# Computed contacts between a nanobody and the helical face of an HI0074-family protein

## The starting design and how it sits

The target is a nucleotidyltransferase substrate binding protein of the HI0074 family, from an unclassified member of Candidatus Dependentiae. All structures and outcomes here come from a structure prediction model, and no experiment has tested them. The binder is a nanobody, and residues in both chains are numbered sequentially as shown.

Target sequence: MERLNQKLASAQKALMRFEEALVKMEAQGEISDYELIRDSVIQRFEFTYEMTWRLLRLFLEKVKLVSLDQLTSPRQIFRVAAQVNILSSADLKIVSDIIEDRNKTTHTYDEEVAEEIAHKLRLYADFMKSIIEQTFLSYYYILRYDSVCAKSAHPEYFFEEKMYRGRIAVNNFW

Starting nanobody: DVQLVESGGGLVQPGGSLRLSCAASESTIAGQAMAWYRQGPGEQRELVAVILSKGTIVYADSVKGRFTISRDNAKNMVYLLMSNLRPEDTAVYYCNRLLDEPWGQGTQVTVSS

This is the structural model for those sequences.
């Protein structure tokens, strides 16, 4: 089982690589290189999208204690994430667009489909960045709250929560 | 890849102040979540301060109220202003994008009377 810190770091790394490729695509290149760069950017979008909802699923399950049977699809995962203020209810429109375009990536052999998706990728990257950063923020505040409150009331419970925080400090806050 | 160089460390007396600088080259840090970390003698590296892509700032409890993170996107710089320094703040301080690798050399801060 992957630790939440490892998932946070993985999602952030995927996003950074996606953004690096976006910069190259937006700078445009020679026409022959553009299509190869675009296809690479779309692939990095797919990975970043998958890392993002897998991060959310793990956070909701392990930190917010949401049952896995409520987290059975990316759409459900994002809907529950809105309920815990990782994103707003208004942001669920962008989620629908991302899910639709992620499903369309199986058709990027079609140049029109690939180009349609490519034009939206900056917006999608910015949105997923906000999700990853808001998940980090929410987790960080929970660790601070549990550290203060659990020590004074329930030492045994604090030890188990400290295990997650300790793994963050060792593996991901470095 | 972004290359980050920390500077501004030194020896300071308890209660003193220092400003650490983090210079980015190769690419812009605008729009990136940036963080300061530190590693004291025999300790694990710990997060000290974060400035998120939209400007939200988070501090470790041990430095809240004494340290200030800031950024200057035009200069491609991140700063950590440290006030009211204590001996336990003695550490090598590192700057990086949030949760990223690899690490630079860092800058040594020593607080000693």
């Amino acid at each position: 089982m992957e630790r939440l810190n490892q998932k946070l770091a993985s999602a952030q790394k995927a996003l950074m690589r996606f953004e690096e490729a976006l910069v190259k695509m937006e700078a445009q290149g020679e026409i022959s290189d553009y299509e190869l760069i675009r296809d690479s950017v779309i692939q990095r979008f797919e990975f970043t999208y998958e890392m993002t909802w897998r991060l959310l699923r793990l956070f909701l399950e392990k930190v917010k204690l949401v049952s896995l049977d409520q987290l059975t699809s990316p759409r459900q995962i994002f809907r529950v994430a809105a309920q815990v203020n990782i994103l707003s209810s208004a942001d669920l429109k962008i989620v629908s667009d991302i899910i639709e375009d992620r499903n369309k990536t199986t058709h990027t052999y079609d140049e029109e489909v690939a180009e349609e998706i490519a034009h939206k990728l900056r917006l999608y990257a910015d949105f997923m960045k906000s999700i990853i950063e808001q998940t980090f923020l929410s987790y960080y505040y929970i660790l601070r709250y549990d550290s203060v409150c659990a020590k004074s009331a329930h030492p045994e419970y604090f030890f188990e929560e400290k295990m997650y925080r300790g793994r963050i400090a060792v593996n991901n806050f470095w | 890849d972004v290359q980050l160089v920390e500077s501004g460390g030194g020896l300071v007396q308890p209660g003193g102040s220092l400003r650490l600088s983090c210079a980015a080259s190769e690419s812009t840090i605008a729009g990136q979540a940036m963080a300061w970390y530190r590693q004291g003698p025999g300790e694990q590296r710990e997060l000290v301060a974060v400035i998120l892509s939209k400007g939200t700032i988070v501090y470790a409890d041990s430095v809240k109220g004494r340290f200030t993170i800031s950024r200057d996107n035009a200069k491609n710089m991140v700063y950590l202003l440290m006030s009211n320094l204590r001996p336990e703040d003695t550490a090598v301080y590192y700057c990086n994008r949030l949760l990223d690798e690899p690490w630079g050399q860092g800058t040594q801060v020593t607080v000693s009377s």

The nanobody sits against helical target residues between Asn5 and Glu19 and between Lys129 and Val148. In CDR1, its Gln32 hydrogen-bonds to target Glu19, and the backbone of its Gly31 hydrogen-bonds to target Lys129. In CDR2, Val50 packs against target Phe136, Ser53 hydrogen-bonds to Glu133, and Val58 lies against Tyr140. In CDR3, Leu98 meets Phe136, while Leu99 rests on Leu8, Ala9 and Phe173. Framework Asp61 forms a salt bridge with target Arg144.

## CDR1 and the CDR3 leucines

The first design carries one CDR1 mutation, Ala33 to His. Its computed binding goes down sharply, so the starting design remains the incumbent. Ala33 only grazes target Glu133, and with His33 the model no longer settles on a reliable docking position. The polarity of the His ring may suit this spot poorly.

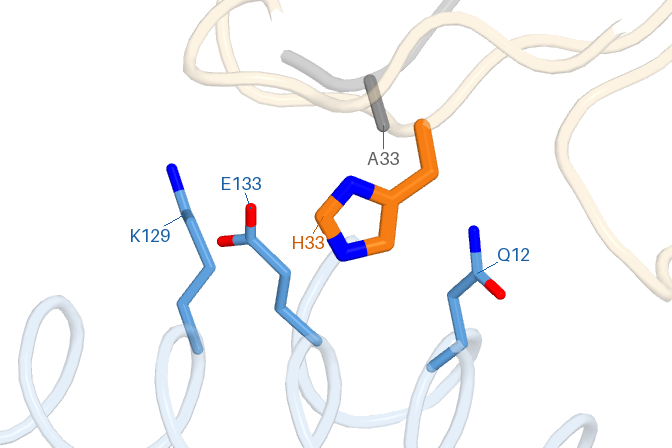
Close-up of Ala33 to His, with the old side chain in gray, the new one in orange and target residues Gln12, Lys129 and Glu133 in blue. The close-ups each come from a single predicted structure, whose polar contacts are dashed; a bond that most other predictions lack is treated as absent in the text.

The next design pairs Gln32 to Lys with Leu98 to Gln. It ranks far worse, and the incumbent stands. Gln32 had hydrogen-bonded to target Glu19 and Leu98 had packed on Phe136; the variant has no trustworthy pose in which to look for replacements. Polar Gln98 probably makes a poorer partner for Phe136 than Leu does, but the two mutations are not separated.

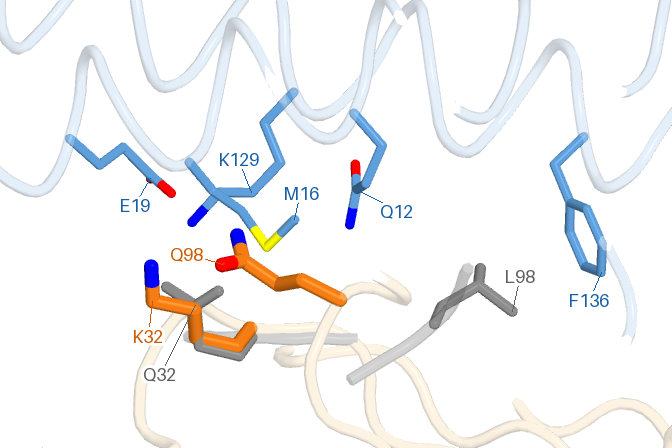
Close-up of Gln32 to Lys and Leu98 to Gln, with the variant laid onto the earlier design's pose, near target residues Gln12, Met16, Glu19, Lys129 and Phe136.

Leu98 to Tyr is then tried alone on the incumbent. It comes out far behind in the prediction and is not carried forward. The Leu98 packing on target Phe136 is replaced by an uncertain placement. Tyr is bulkier than Leu and adds a hydroxyl, either of which could disturb a close nonpolar contact.

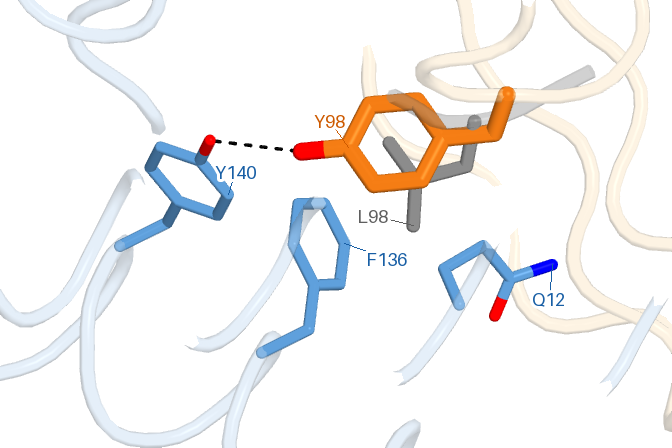
Close-up of Leu98 to Tyr, with target residues Gln12, Phe136 and Tyr140.

Another design combines Val58 to Ala in CDR2 with Leu99 to Pro in CDR3. Predicted binding is greatly reduced, leaving the incumbent in place. Val58 had packed on target Tyr140, and Leu99 on Leu8, Ala9 and Phe173. Both replacements offer less nonpolar side chain, a likely handicap, though the result cannot be assigned to either one.

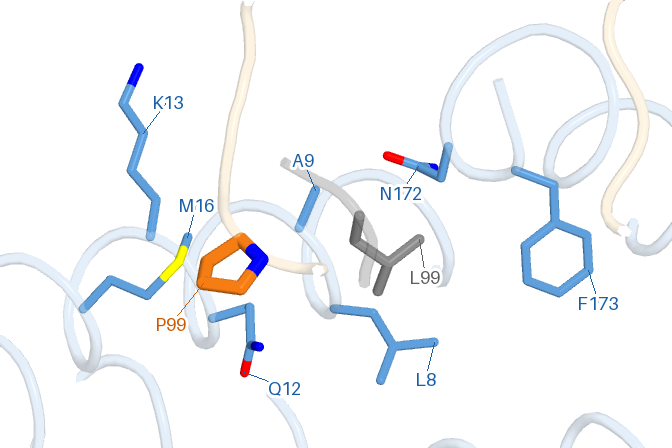
Close-up of Leu99 to Pro, with the variant laid onto the earlier design's pose, near target residues Leu8, Ala9, Gln12, Lys13, Met16, Asn172 and Phe173.

Ala33 to Lys comes next, together with Val58 to Leu. This design is predicted to bind much worse, and the incumbent is kept. Ala33 has only a slight contact with target Glu133, whereas Val58 packs on Tyr140; the model finds no dependable arrangement for the pair. Lys33 would bring a positive charge near Glu133, yet that apparent match does not rescue the design.

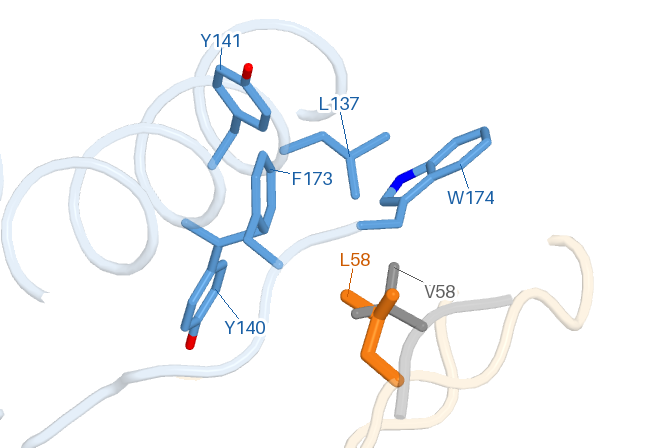
Close-up of Val58 to Leu, with target residues Leu137, Tyr140, Tyr141, Phe173 and Trp174.

## The CDR2 edge and the ends of the binding loops

At the edge of CDR2, Lys54 is changed to Asn. Predicted binding is essentially unchanged, and the incumbent stays. Lys54 has only marginal contact with target Ser130 and Glu133, and Asn54 has no lasting one. With so little interaction to lose, a small effect is unsurprising.

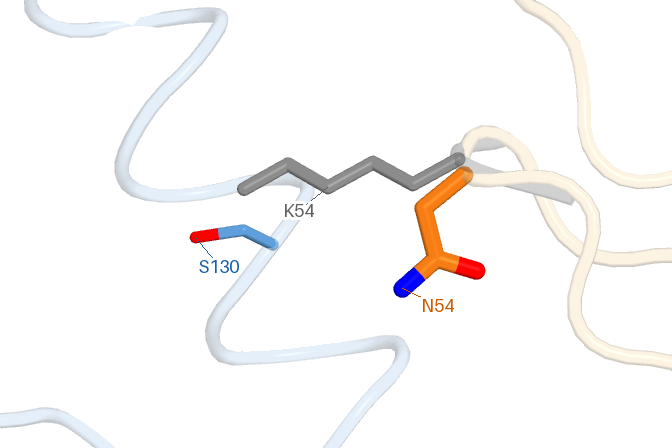
Close-up of Lys54 to Asn, with target residue Ser130.

The following design joins Gln32 to Pro in CDR1 with Asp100 to Glu in CDR3. Its computed binding goes down by a large margin, and it is set aside. Gln32 had hydrogen-bonded to target Glu19, and Asp100 had packed on Met16; neither contact can be traced in a secure new pose. Pro32 lacks a side chain able to make that hydrogen bond, a possible contributor, but the mutations are untested apart.

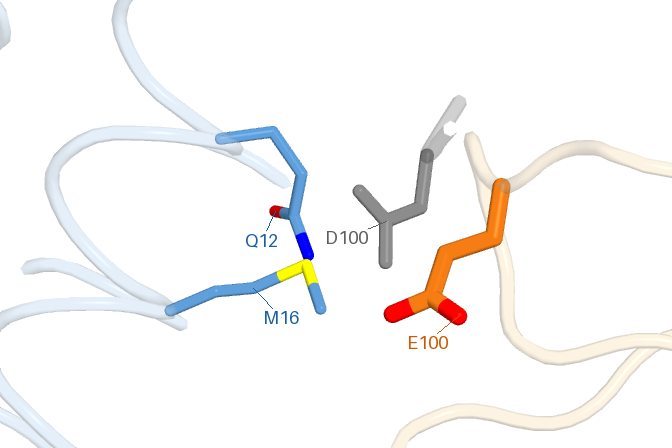
Close-up of Asp100 to Glu, with target residues Gln12 and Met16.

## The tip of CDR3 and its neighbors

Leu99 to Phe changes a single CDR3 residue. The design is predicted to bind better and becomes the incumbent. Phe99 keeps the packing on target Leu8, Ala9 and Phe173 and adds Gln12 and Phe136. The larger aromatic side chain probably helps by covering more of this surface. The pose also shifts, bringing Leu52 onto Phe136 and Arg97 into a salt bridge with Glu20.

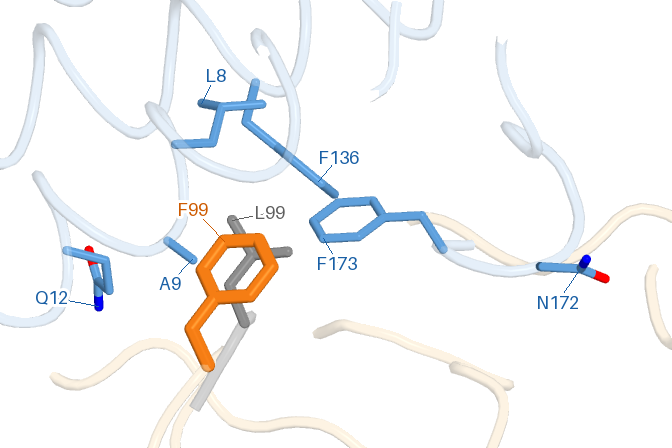
Close-up of Leu99 to Phe, with target residues Leu8, Ala9, Gln12, Phe136, Asn172 and Phe173.

On that background, Ala33 to Met is combined with Asp100 to Leu. Predicted binding is improved again, and both mutations are carried forward. Met33 packs on target Gln12 and Glu133, which Ala33 had scarcely reached. Leu100 keeps Met16 and adds Ala9 and Lys13, while the backbone of Leu98 gains a hydrogen bond to Gln12. More nonpolar surface plausibly outweighs the loss of the Arg97 salt bridge with Glu20, although this design does not divide the gain between its mutations.

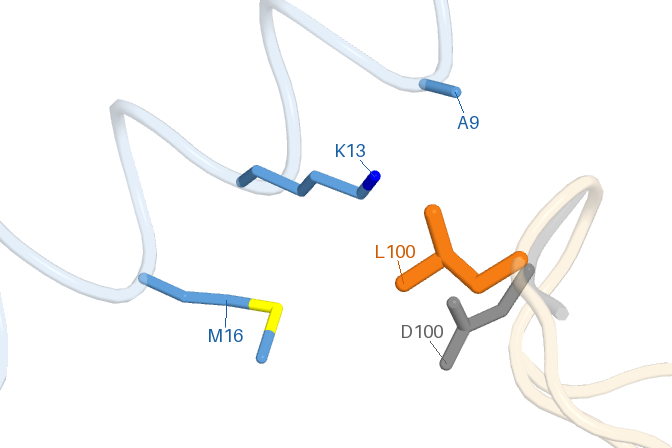
Close-up of Asp100 to Leu, with the old binder laid onto the new pose, near target residues Ala9, Lys13 and Met16.

Tyr59 to His and Phe99 to Trp are introduced together. The design ranks worse, so the incumbent is retained. His59 keeps the backbone hydrogen bond to target Tyr140. Trp99 still packs on Leu8 and Phe136 and picks up Ala9, but it gives up Asn5 and Phe173, and Leu100 loses Ala9. The bulk of Trp may disturb the neighboring packing, though His59 could also contribute.

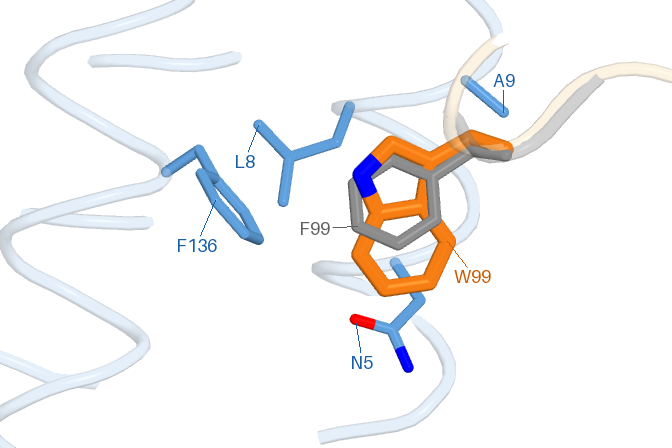
Close-up of Phe99 to Trp, with the old binder laid onto the new pose, near target residues Asn5, Leu8, Ala9 and Phe136.

## CDR1 beside the target's charged residues

Two positively charged residues arrive together in Gly31 to Arg and Thr56 to Lys. The design comes out far behind in the prediction, and the incumbent holds. Arg31 gains a salt bridge with target Glu19 and keeps the backbone hydrogen bond to Lys129, while Lys56 still packs on Leu137. However, Arg31 also lies close to Arg122 and Lys129, so repulsion between like charges is one plausible cost.

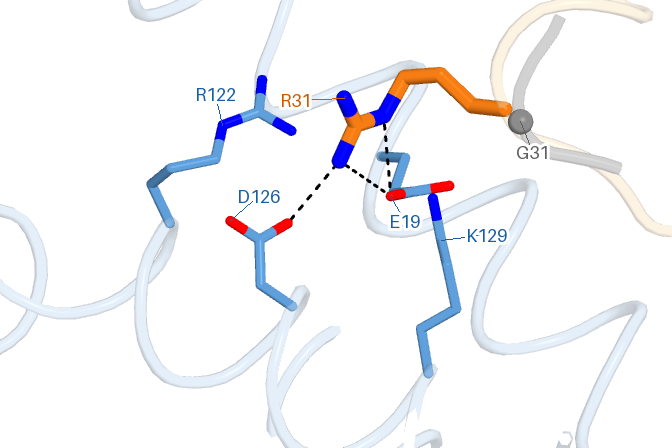
Close-up of Gly31 to Arg, with target residues Glu19, Arg122, Asp126 and Lys129.

Met33 to Lys is tested by itself. Computed binding goes down heavily, and Met33 remains in the incumbent. Met33 had packed on target Gln12 and Glu133; with Lys33 the docking becomes unreliable. A charged side chain seems poorly suited to this packed position, even with Glu133 nearby.

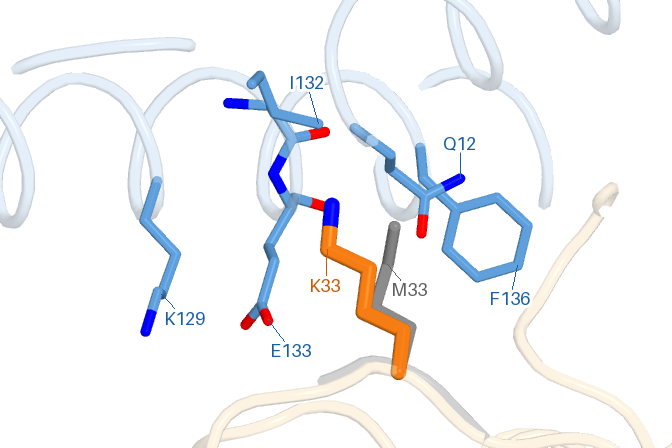
Close-up of Met33 to Lys, with the variant laid onto the earlier design's pose, near target residues Gln12, Lys129, Ile132, Glu133 and Phe136.

## CDR3 packing and the CDR2 rim

Arg97 to Val and Leu98 to Tyr are made together in CDR3. This design is predicted to bind worse and is not kept. Val97 packs on target Met16, and Tyr98 gains Leu8 and a hydrogen bond to Asn5 while holding Phe136. In exchange, the backbone hydrogen bond from position 98 to Gln12 disappears, Phe99 loses Phe136, and Leu100 loses Ala9. The larger Tyr98 may crowd its neighbors, but the pair leaves its share uncertain.

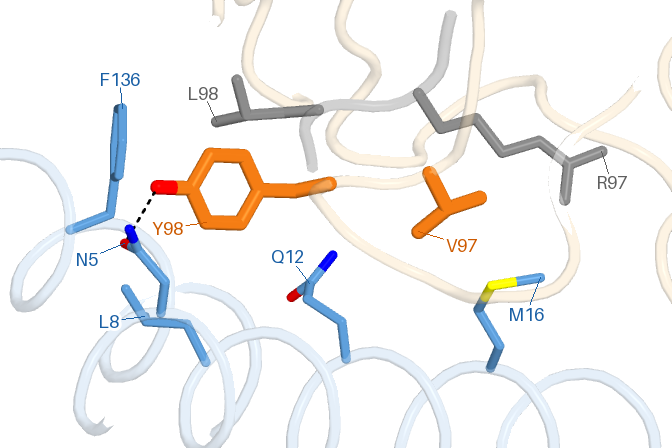
Close-up of Arg97 to Val and Leu98 to Tyr, with target residues Asn5, Leu8, Gln12, Met16 and Phe136.

The next pair is Ser53 to Phe and Arg97 to Ile. Predicted binding is about level with the incumbent, which stays. Phe53 packs on target Leu15, Lys129, Ile132 and Glu133 and keeps its backbone hydrogen bond to Glu133, but the Ser side-chain hydrogen bond is gone. Ile97 packs on Met16. Elsewhere, Gly31 loses its hydrogen bond to Lys129 and Thr56 its packing on Leu137, so gains and losses may offset each other.

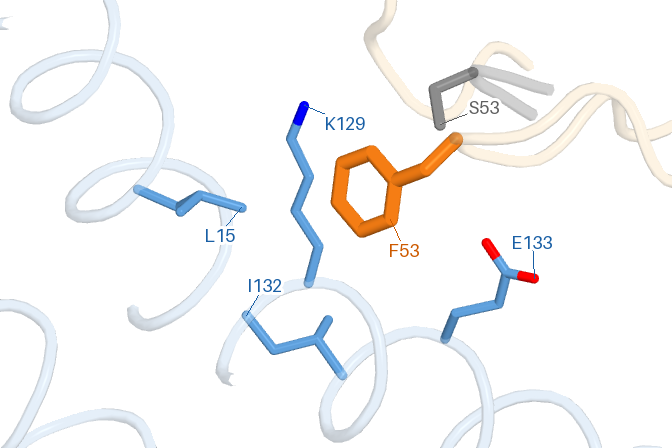
Close-up of Ser53 to Phe, with target residues Leu15, Lys129, Ile132 and Glu133.

Gly31 to Asp is paired with Tyr59 to Phe. The design ranks about the same, and the incumbent is unchanged. Both positions keep their backbone hydrogen bonds, to target Lys129 and Tyr140 respectively. That continuity fits the flat result and suggests that the Tyr59 hydroxyl matters little here.

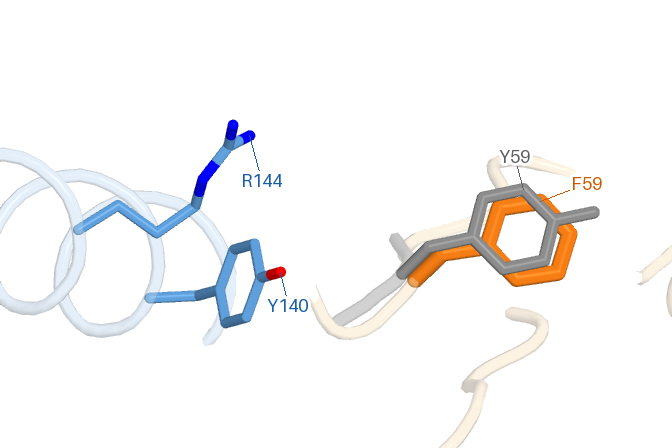
Close-up of Tyr59 to Phe, with target residues Tyr140 and Arg144.

Phe99 to Leu restores the original residue within the improved background. Predicted binding is practically unchanged, and Phe99 stays in the incumbent. Leu99 retains packing on target Asn5 and Leu8 but loses Phe136 and Phe173. The remaining nonpolar contact may be enough in this context.

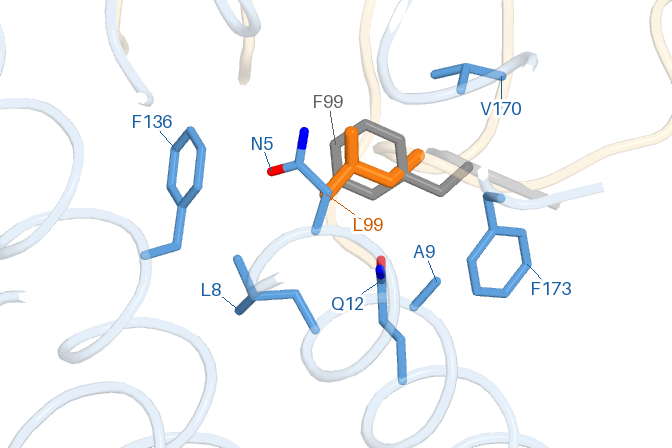
Close-up of Phe99 to Leu, with target residues Asn5, Leu8, Gln12, Ala9, Phe136, Val170 and Phe173.

## Beyond the contact surface and back to CDR1

Ile57 to Gln in CDR2 and Glu101 to Thr in CDR3 form the next design. It is predicted to bind better, and both mutations enter the incumbent. Neither residue has a lasting target contact before or after the change. The pose shifts, but the contacts do not explain the improvement or show which mutation matters.

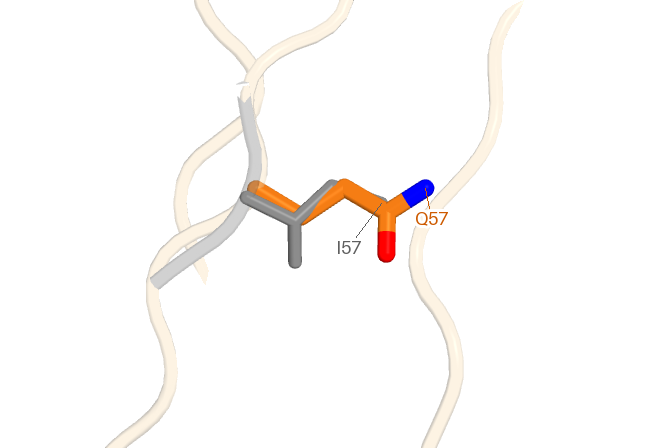
Close-up of Ile57 to Gln, with no target residue close enough to be drawn.

Met33 to Ala returns CDR1 to its original residue there. The design ranks worse, and Met33 is retained. Met33 had packed on target Leu8, Gln12 and Glu133; Ala33 leaves only faint contact with the latter two. Phe99 also exchanges Asn5 for Ala9, and Leu100 exchanges Ala9 for Gln12. Loss of the larger nonpolar side chain is a reasonable explanation.

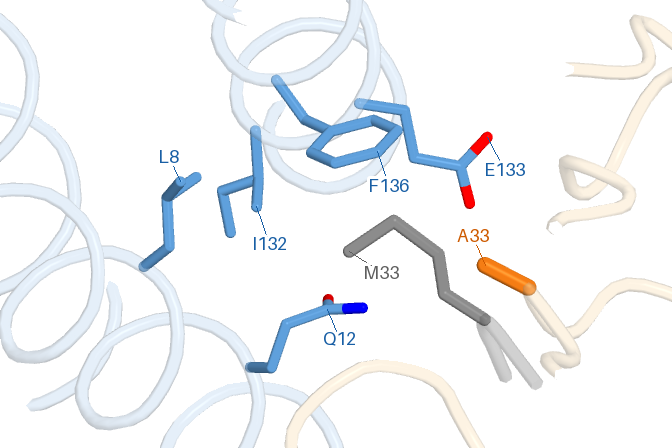
Close-up of Met33 to Ala, with target residues Leu8, Gln12, Ile132, Glu133 and Phe136.

## The final complex

The overall best is the incumbent carrying Met33, Gln57, Phe99, Leu100 and Thr101. It is predicted to bind far better than the starting design, with a confidently modelled interface.

Final nanobody: DVQLVESGGGLVQPGGSLRLSCAASESTIAGQMMAWYRQGPGEQRELVAVILSKGTQVYADSVKGRFTISRDNAKNMVYLLMSNLRPEDTAVYYCNRLFLTPWGQGTQVTVSS

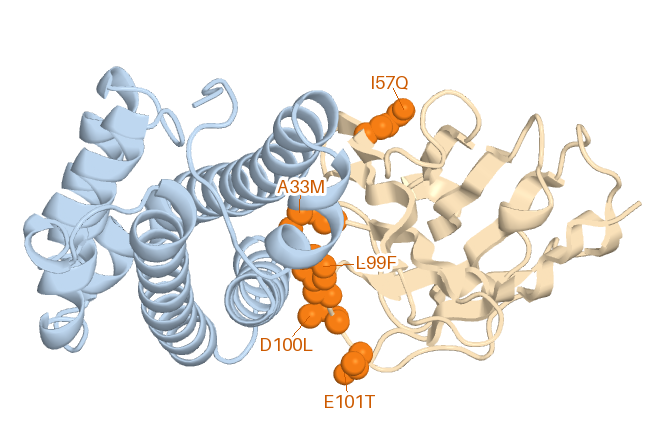
The whole final complex, with the target in pale blue, the binder in pale orange and the side chains that differ from the start as orange spheres.

## What this target wants from a binder

The predictions favor a nonpolar CDR1 and CDR3 surface against the target's helical face. At binder position 33, Met is preferred over Ala in the improved background, where it packs on target Leu8, Gln12 and Glu133. His and Lys are best avoided there; Lys fares badly even when tested alone.

At position 98, Leu suits target Leu8 and Phe136, and its backbone also reaches Gln12. Tyr is unfavorable alone in the starting background. Position 99 calls for a nonpolar side chain: Phe improves on Leu at first, but the two are nearly equivalent later. Trp and Pro appear only in weaker paired designs, so their individual effects remain open. Leu100 complements Ala9, Lys13 and Met16, though its benefit was never separated from that of Met33.

Around this core, Val50 and Val58 supply small nonpolar contacts to Phe136 and Tyr140, while Asp61 pairs with Arg144. Ser53 bonds to Glu133, but Phe53 is tolerated alongside Ile97. Extra positive charge near Arg122 and Lys129 looks risky, although Arg31 was tested only with Lys56. Gln57 and Thr101 are worth keeping as a pair, with the reason for their predicted benefit unresolved.